Biochemist: The target is a DUF3006 domain-containing protein from Nanoarchaeota, possibly just one domain of it, and the binder is a nanobody, numbered sequentially along its chain.

Target: MYEGFLHLNEGLIYGVIREIKKDRILVEAGGERKYYDLEAIPMGISEGDYVRLFVRDGKVFFIEKLSREEYEEFRRILEDLIKLK

Starting nanobody: QVQLVETGGGLVQPGGSLKLSCAASGSVLRILFAGWYRQAPGKQRELVATMFGDLSRNSEDSVKGRFTISRDNAKNTVYLQMNSLKPEDTAVYYCNADILSDDLRSYWGQGTQVTVSS

Folding the sequences together gives this model.
């Protein structure tokens, strides 16, 4: 798909796919939802999937499906780090 | 800031093994995600293996059972053990990591060449 090496202004997002259309996806992260532009729908992603993605200028340069276990581990790590403050 | 450097690539005969290393340097508080990707000439970059904490996953059927991702938290280093190598595994291998320092950011290494040829 896309190569995945991005410029310094790349944005990292972990979220849930809420909607897939031909040219964009709706991603939910932190209780907020936002559309991001896609050139093509990557193989193997569906609504309800957990994902990590890189976005630049509102466009998806890289997107990967995560398992439920992987997403829950990410959330657990973040929760532990917040508690350490 | 944070920098990722891959090592361990090289020329190996079919059936051989290599272990790649991806070392993170700089102010690293936590590596949340690590992944190995590869790109052969004229092909798209593809996911090989990922790891969240202690969870690991091989993403491509062609490497299942042959490649294993692991990490050494004390060294901030992620590894890819590659066994039973085939000519089809020839590619530049890249590591990617989502690393917490001041903030959470994604970093890519410059890649290491793996060539499997008799």
């Amino acid at each position: 798909m896309y190569e995945g090496f991005l410029h310094l202004n790349e944005g990292l997002i972990y979220g849930v796919i809420r909607e897939i259309k031909k040219d964009r996806i709706l991603v939910e992260a932190g209780g907020e939802r936002k559309y991001y532009d896609l050139e093509a729908i990557p193989m193997g992603i569906s609504e309800g999937d957990y994902v990590r993605l890189f976005v630049r200028d509102g466009k998806v340069f890289f997107i990967e499906k995560l398992s439920r276990e992987e997403y829950e581990e990410f959330r657990r790590i973040l929760e532990d780090l917040i508690k350490l403050k | 800031q944070v920098q990722l450097v891959e090592t361990g690539g090289g020329l190996v005969q079919p059936g051989g093994s290599l272990k790649l290393s991806c070392a993170a340097s700089g102010s690293v508080l936590r590596i949340l995600f690590a992944g190995w990707y590869r790109q052969a000439p004229g092909k798209q970059r593809e996911l090989v293996a990922t790891m969240f904490g202690d969870l690991s996953r091989n993403s491509e059927d062609s490497v299942k059972g042959r490649f294993t991702i692991s990490r050494d938290n004390a060294k901030n280093t992620v590894y890819l053990q590659m066994n039973s190598l085939k000519p089809e595994d020839t590619a530049v291998y890249y590591c990617n990591a989502d690393i917490l320092s001041d903030d959470l950011r994604s970093y890519w290494g410059q890649g290491t060449q793996v060539t499997v040829s008799s």

What does the site look like?

Structural biologist: It spans a helical face running from E69 to L81, strands carrying L12, Y14, R52, F54, F62 and E64, and nearby loops. All the structures and binding outcomes are computational estimates, and none has been measured.

Biochemist: Is predicted binding enhanced by F52W in the nanobody's CDR2?

Structural biologist: No, diminished. F52 packs against the target's Y14, L66, E70 and F74, while tryptophan yields no reliable pose. The larger ring may fit poorly there.

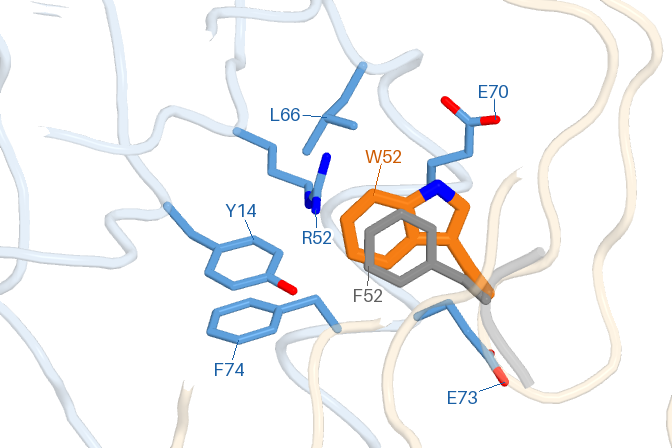
F52W near target Y14, L66, E70 and F74, with the old side chain gray, the new one orange and target residues blue. Throughout, dashed lines are the polar contacts of just the one model drawn; the discussion ignores those that don't recur across predictions.

Biochemist: Does N96L, in CDR3, improve or worsen predicted binding?

Structural biologist: Neither; it looks neutral. N96 hydrogen-bonds to target R52, whereas leucine packs against target L12 and F54. The pose shifts, and new packing elsewhere may offset the lost hydrogen bonds. N96 stays.

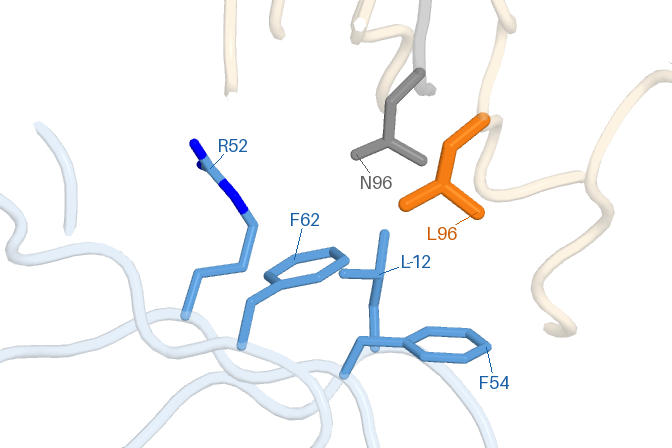
N96L with target L12, R52, F54 and F62.

Biochemist: Is L32I, in CDR1, predicted to bind more strongly?

Structural biologist: Yes, it appears to. Leucine touches the target's F74, I77 and L78, and isoleucine keeps F74 and I77. The contacts don't explain the gain, though the branched shape may suit this hydrophobic helix face. L32I enters the parent sequence.

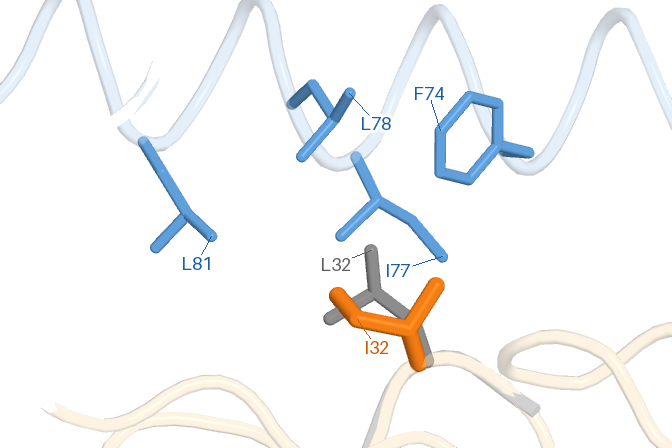
L32I with target F74, I77, L78 and L81.

Biochemist: Statement: F52Y+D98Y would impair recognition. True?

Structural biologist: True, predicted recognition is severely impaired, and no dependable pose emerges. In the parent, CDR3's D98 forms a salt bridge with target R52 and a hydrogen bond with Y14. Tyrosine cannot supply that charge, but the added hydroxyl at binder position 52 could also contribute.

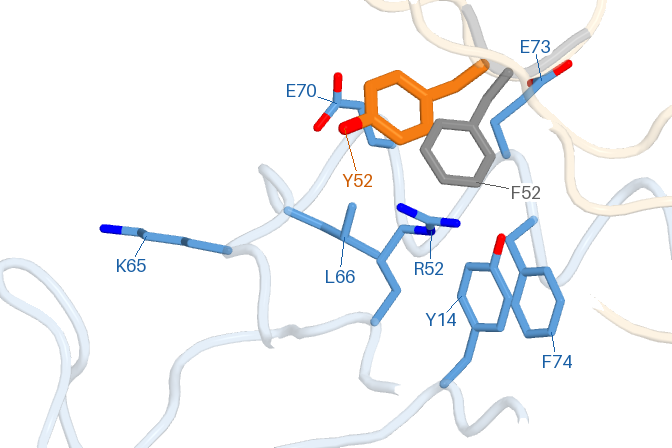
F52Y laid onto the parent's pose, with target Y14, L66, E70 and F74.

Biochemist: Does I32Q enhance predicted binding?

Structural biologist: No, it is greatly diminished. Glutamine keeps target I77 but loses F74, and binder R30 no longer packs against target L81. A polar amide seems a poor match for this greasy surface.

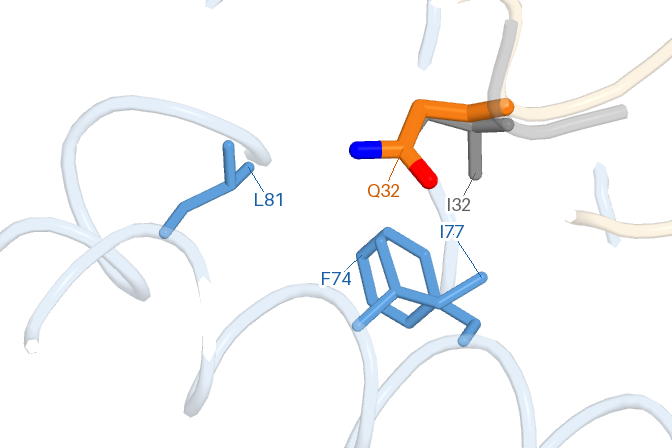
I32Q with target F74, I77 and L81.

Biochemist: Can you tell me whether D98G improves or worsens binding?

Structural biologist: It worsens predicted binding sharply, leaving no trustworthy pose. Glycine has no side chain to pack against target L12 and Y14 or bond with Y14 and R52. This single mutation suggests that the aspartate is an anchor, although extra loop flexibility could matter too.

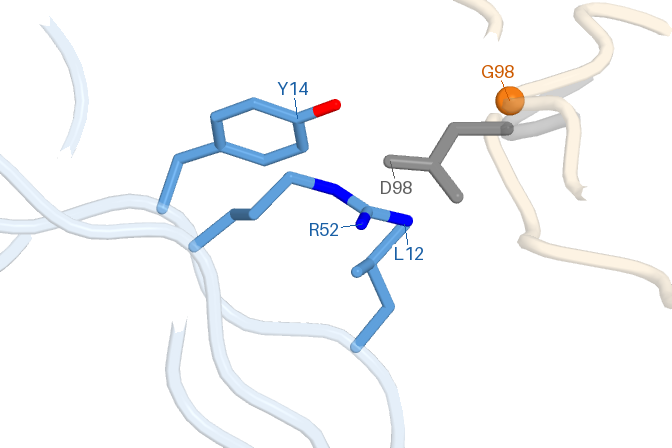
D98G laid onto the parent's pose, with target L12, Y14 and R52.

Biochemist: Is the CDR2 mutant L55S+R57K predicted to bind more strongly?

Structural biologist: No, more weakly. L55 lies against the target's E69, E70 and E73, while serine only grazes E73. R57 makes a salt bridge with E70, but lysine finds no lasting partner despite its charge. Either loss could be responsible.

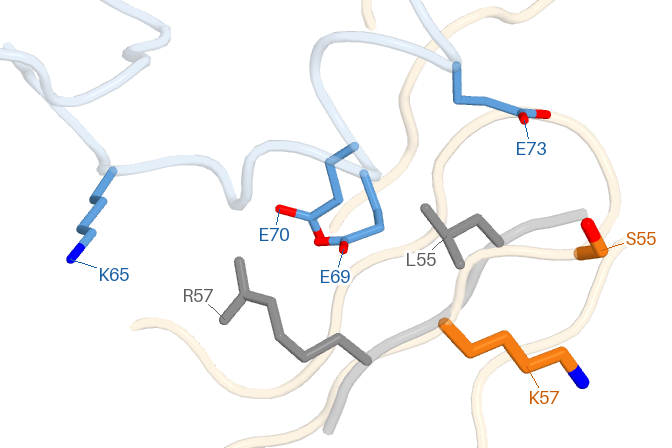
L55S+R57K with target K65, E69, E70 and E73.

Biochemist: Statement: F33H, in CDR1, would impair recognition. True?

Structural biologist: Not true; predicted recognition stays steady. Both rings pack against target R52, so a flat side chain may be enough here. The parent sequence keeps F33.

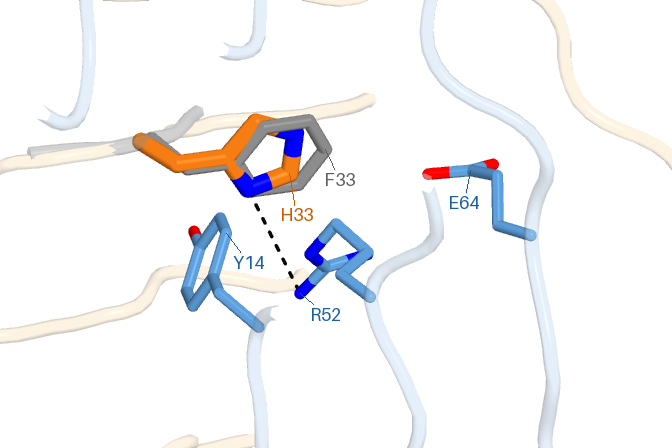
F33H with target Y14, R52 and E64.

Biochemist: Is binding enhanced by F33Y+T50E?

Structural biologist: No, it is predicted to be much diminished, with no convincing pose. In the parent, F33 rests on target R52 and CDR2's T50 hydrogen-bonds to target E70. Glutamate might be repelled by E70 and E64, but the tyrosine's part can't be separated out.

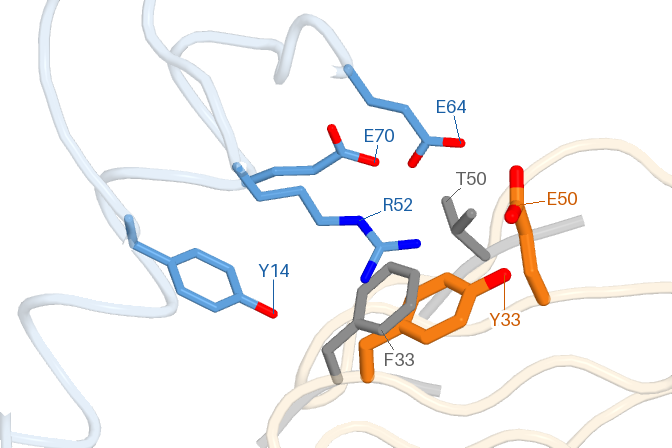
F33Y+T50E with target Y14, R52, E64 and E70.

Biochemist: Does L100V, in CDR3, improve or worsen predicted binding?

Structural biologist: Improves it. Leucine touches the target's Y2 and L81, and valine touches F5 and L81. Binder L29 also reaches L81, although T50 loses its hydrogen bond to target E70. The shorter side chain may let the loops settle closer. L100V joins L32I in the parent sequence.

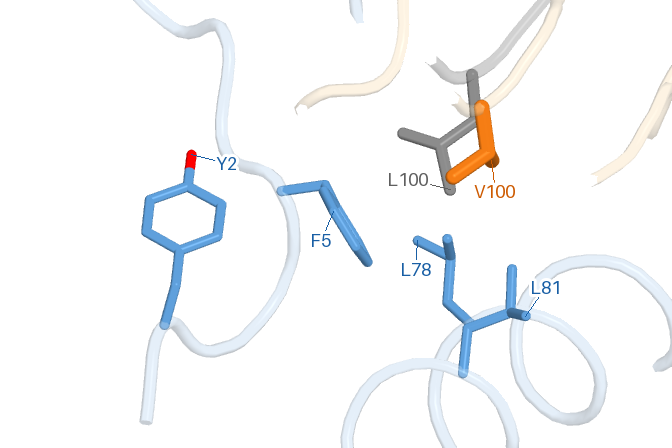
L100V with target Y2, F5, L78 and L81.

Biochemist: Is S106N, also in CDR3, predicted to bind more strongly?

Structural biologist: No, it appears weaker. Asparagine keeps serine's contacts with target L12 and F54 and adds F62. However, binder Y37 loses F62 and binder W108 loses F54, so in this parent the new contact may come at its neighbors' expense.

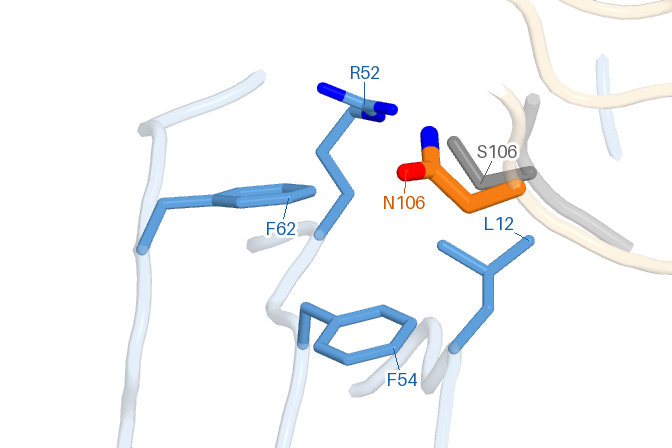
S106N with target L12, R52, F54 and F62.

Biochemist: Statement: F52N+D103Y would impair recognition. True?

Structural biologist: True, according to the prediction. Asparagine keeps target E70 but gives up Y14, L66 and F74, and binder D54 comes near the like-charged target E73. CDR3's D103 only brushes target F5 and H7, and tyrosine makes no stable contact. Lost packing is a plausible cause, though the pair doesn't isolate it.

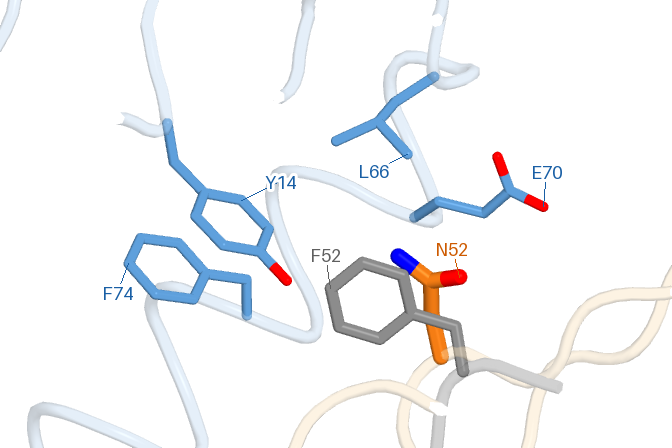
F52N with target Y14, L66, E70 and F74.

Biochemist: Is predicted binding enhanced by L55M+L104V?

Structural biologist: No, heavily diminished. Methionine extends position 55's contact from target E69 to E70 and E73. But CDR3's L104 nestles against target F5, L12 and F74, whereas valine scarcely reaches L12 and L78. An underfilled hydrophobic patch seems likely, without ruling out a cost from methionine.

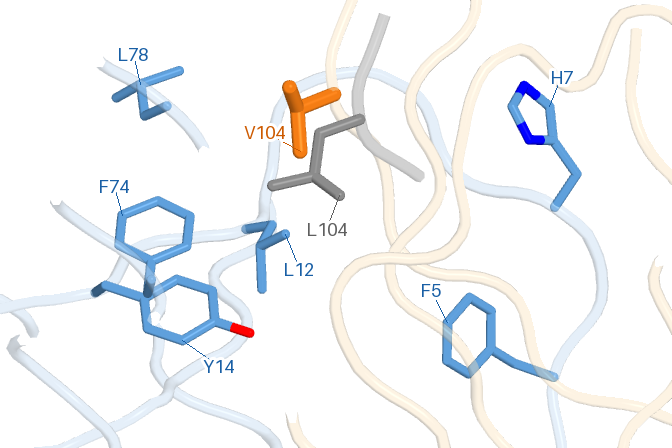
L104V with target F5, L12, Y14, F74 and L78.

Biochemist: Does F52N by itself improve or worsen binding?

Structural biologist: It worsens predicted binding greatly. Asparagine touches target E70 and E73 but again loses Y14, L66 and F74, which suggests this position needs hydrophobic packing. The contacts don't explain why the drop is milder with D103Y present.

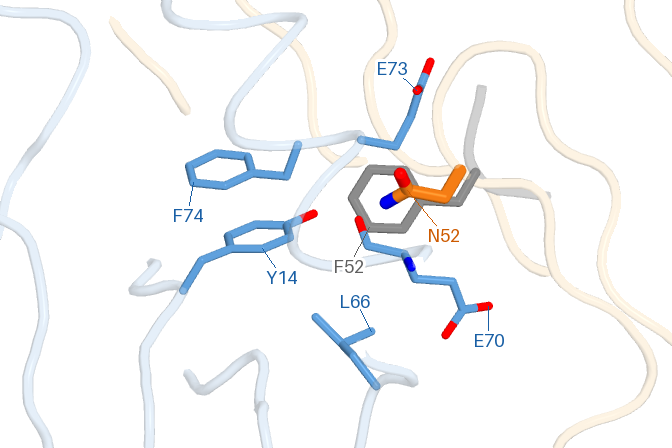
F52N with target Y14, L66, E70, E73 and F74.

Biochemist: Is F52W+D103N predicted to bind more strongly?

Structural biologist: No, far more weakly. Tryptophan touches the same target residues as phenylalanine, and position 103 trades glancing contacts with target F5 and H7 for one with G4. That says little about the cause, but F52W alone also lowered the earlier prediction.

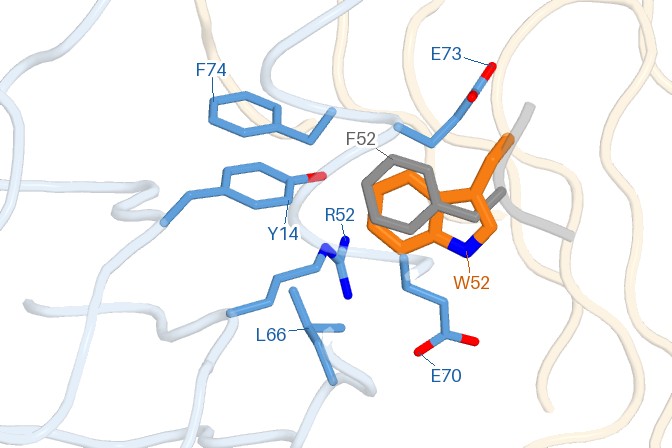
F52W with target Y14, L66, E70 and F74.

Biochemist: Statement: R57A would impair recognition. True?

Structural biologist: True, predicted recognition is impaired. Alanine loses the salt bridge to target E70, and some packing elsewhere goes too. Binder S56 gains a hydrogen bond to E70, apparently too little to replace the arginine.

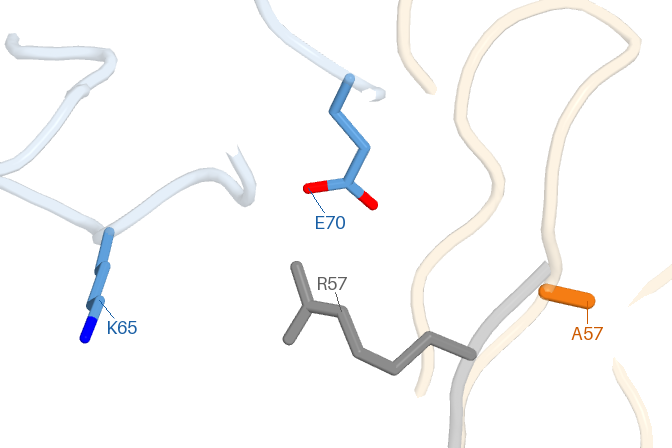
R57A with target K65 and E70.

Biochemist: Does T50V+S106V enhance predicted binding?

Structural biologist: No, it falls steeply. Position 50 hardly meets the target with either residue, and V106 keeps serine's contacts with target L12 and F54. As with S106N, binder Y37 and W108 lose packing, but I can't assign the drop to either mutation.

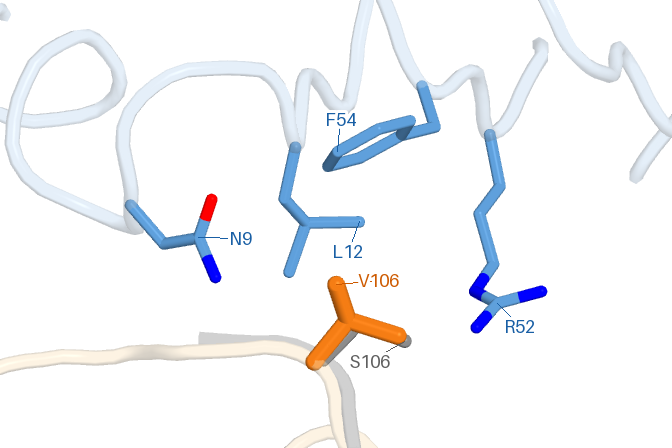
S106V with target N9, L12, R52 and F54.

Biochemist: Does L104F improve or worsen predicted binding?

Structural biologist: Neither; it looks neutral. Phenylalanine keeps target F5, L12 and F74 and adds Y14. The patch seems to accept a larger hydrophobic group without rewarding it, so L104 stays.

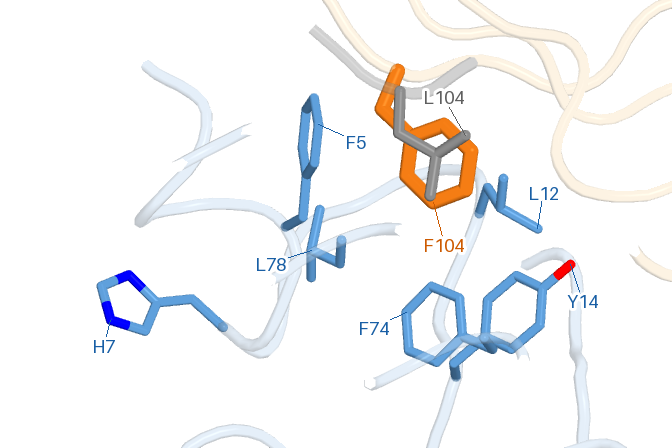
L104F with target F5, L12, Y14 and F74.

Biochemist: Is F52L+S106N predicted to bind more strongly?

Structural biologist: Yes, it appears stronger, and both mutations enter the parent sequence. Leucine gives up target Y14 and L66 and adds E73, but keeps E70 and, unlike N52, F74. Binder R57 gains a hydrogen bond to the backbone of target K65. N106 again adds target F62 while Y37 and W108 lose packing. Since S106N alone was unfavorable, leucine probably helps, either by itself or only in this combination.

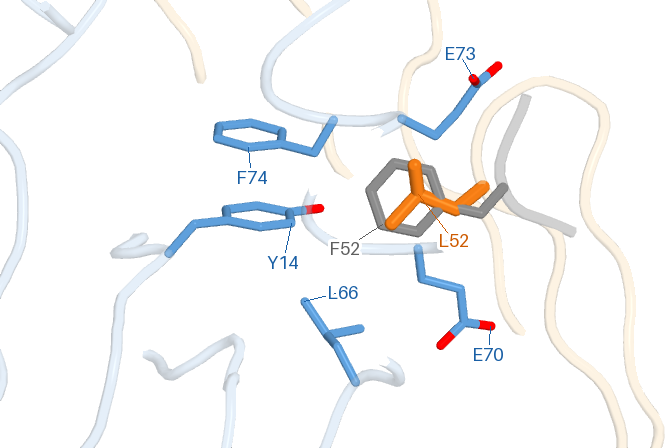
F52L with target Y14, L66, E70, E73 and F74.

Biochemist: Which design is best overall?

Structural biologist: L32I+F52L+L100V+S106N, which has a confidently modelled interface and is predicted to bind far better than the starting nanobody.

Final nanobody: QVQLVETGGGLVQPGGSLKLSCAASGSVLRIIFAGWYRQAPGKQRELVATMLGDLSRNSEDSVKGRFTISRDNAKNTVYLQMNSLKPEDTAVYYCNADIVSDDLRNYWGQGTQVTVSS

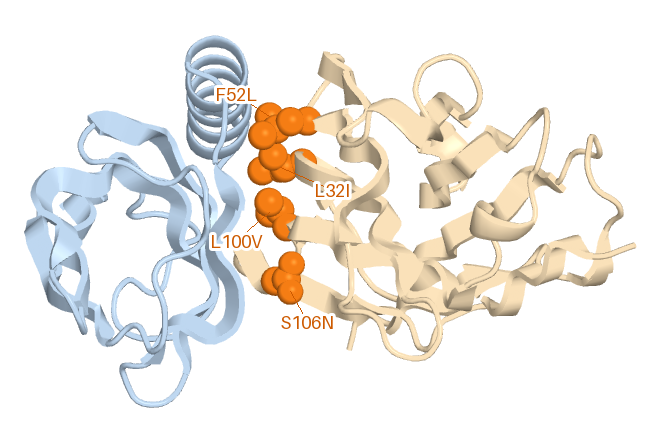
The final complex, with the target pale blue, the binder pale orange and side chains that differ from the start as orange spheres.

Biochemist: So what does this target want from a binder?

Structural biologist: The predictions favor well-fitted hydrophobic side chains around the target's F5, L12, F74, I77 and L81. On the binder, that means isoleucine at 32, valine at 100, leucine or phenylalanine at 104, and phenylalanine at 52 or, better, leucine there paired with N106.

They also favor keeping binder D98 against target R52 and Y14, and binder R57 against target E70. Around those, a ring at binder 33 rests on target R52, framework Y37 hydrogen-bonds to target R52 and E64, and binder L55 covers the acidic stretch of helix.

They disfavor polar amides at binder 32 or 52, tryptophan at 52, and removing the charge at 98 or 57. Smaller residues at 55 or 104 and glutamate at 50 are suspect, but appear only in double mutants. Extra contacts alone are no reliable guide, since the fit of each side chain among its neighbors seems to matter more.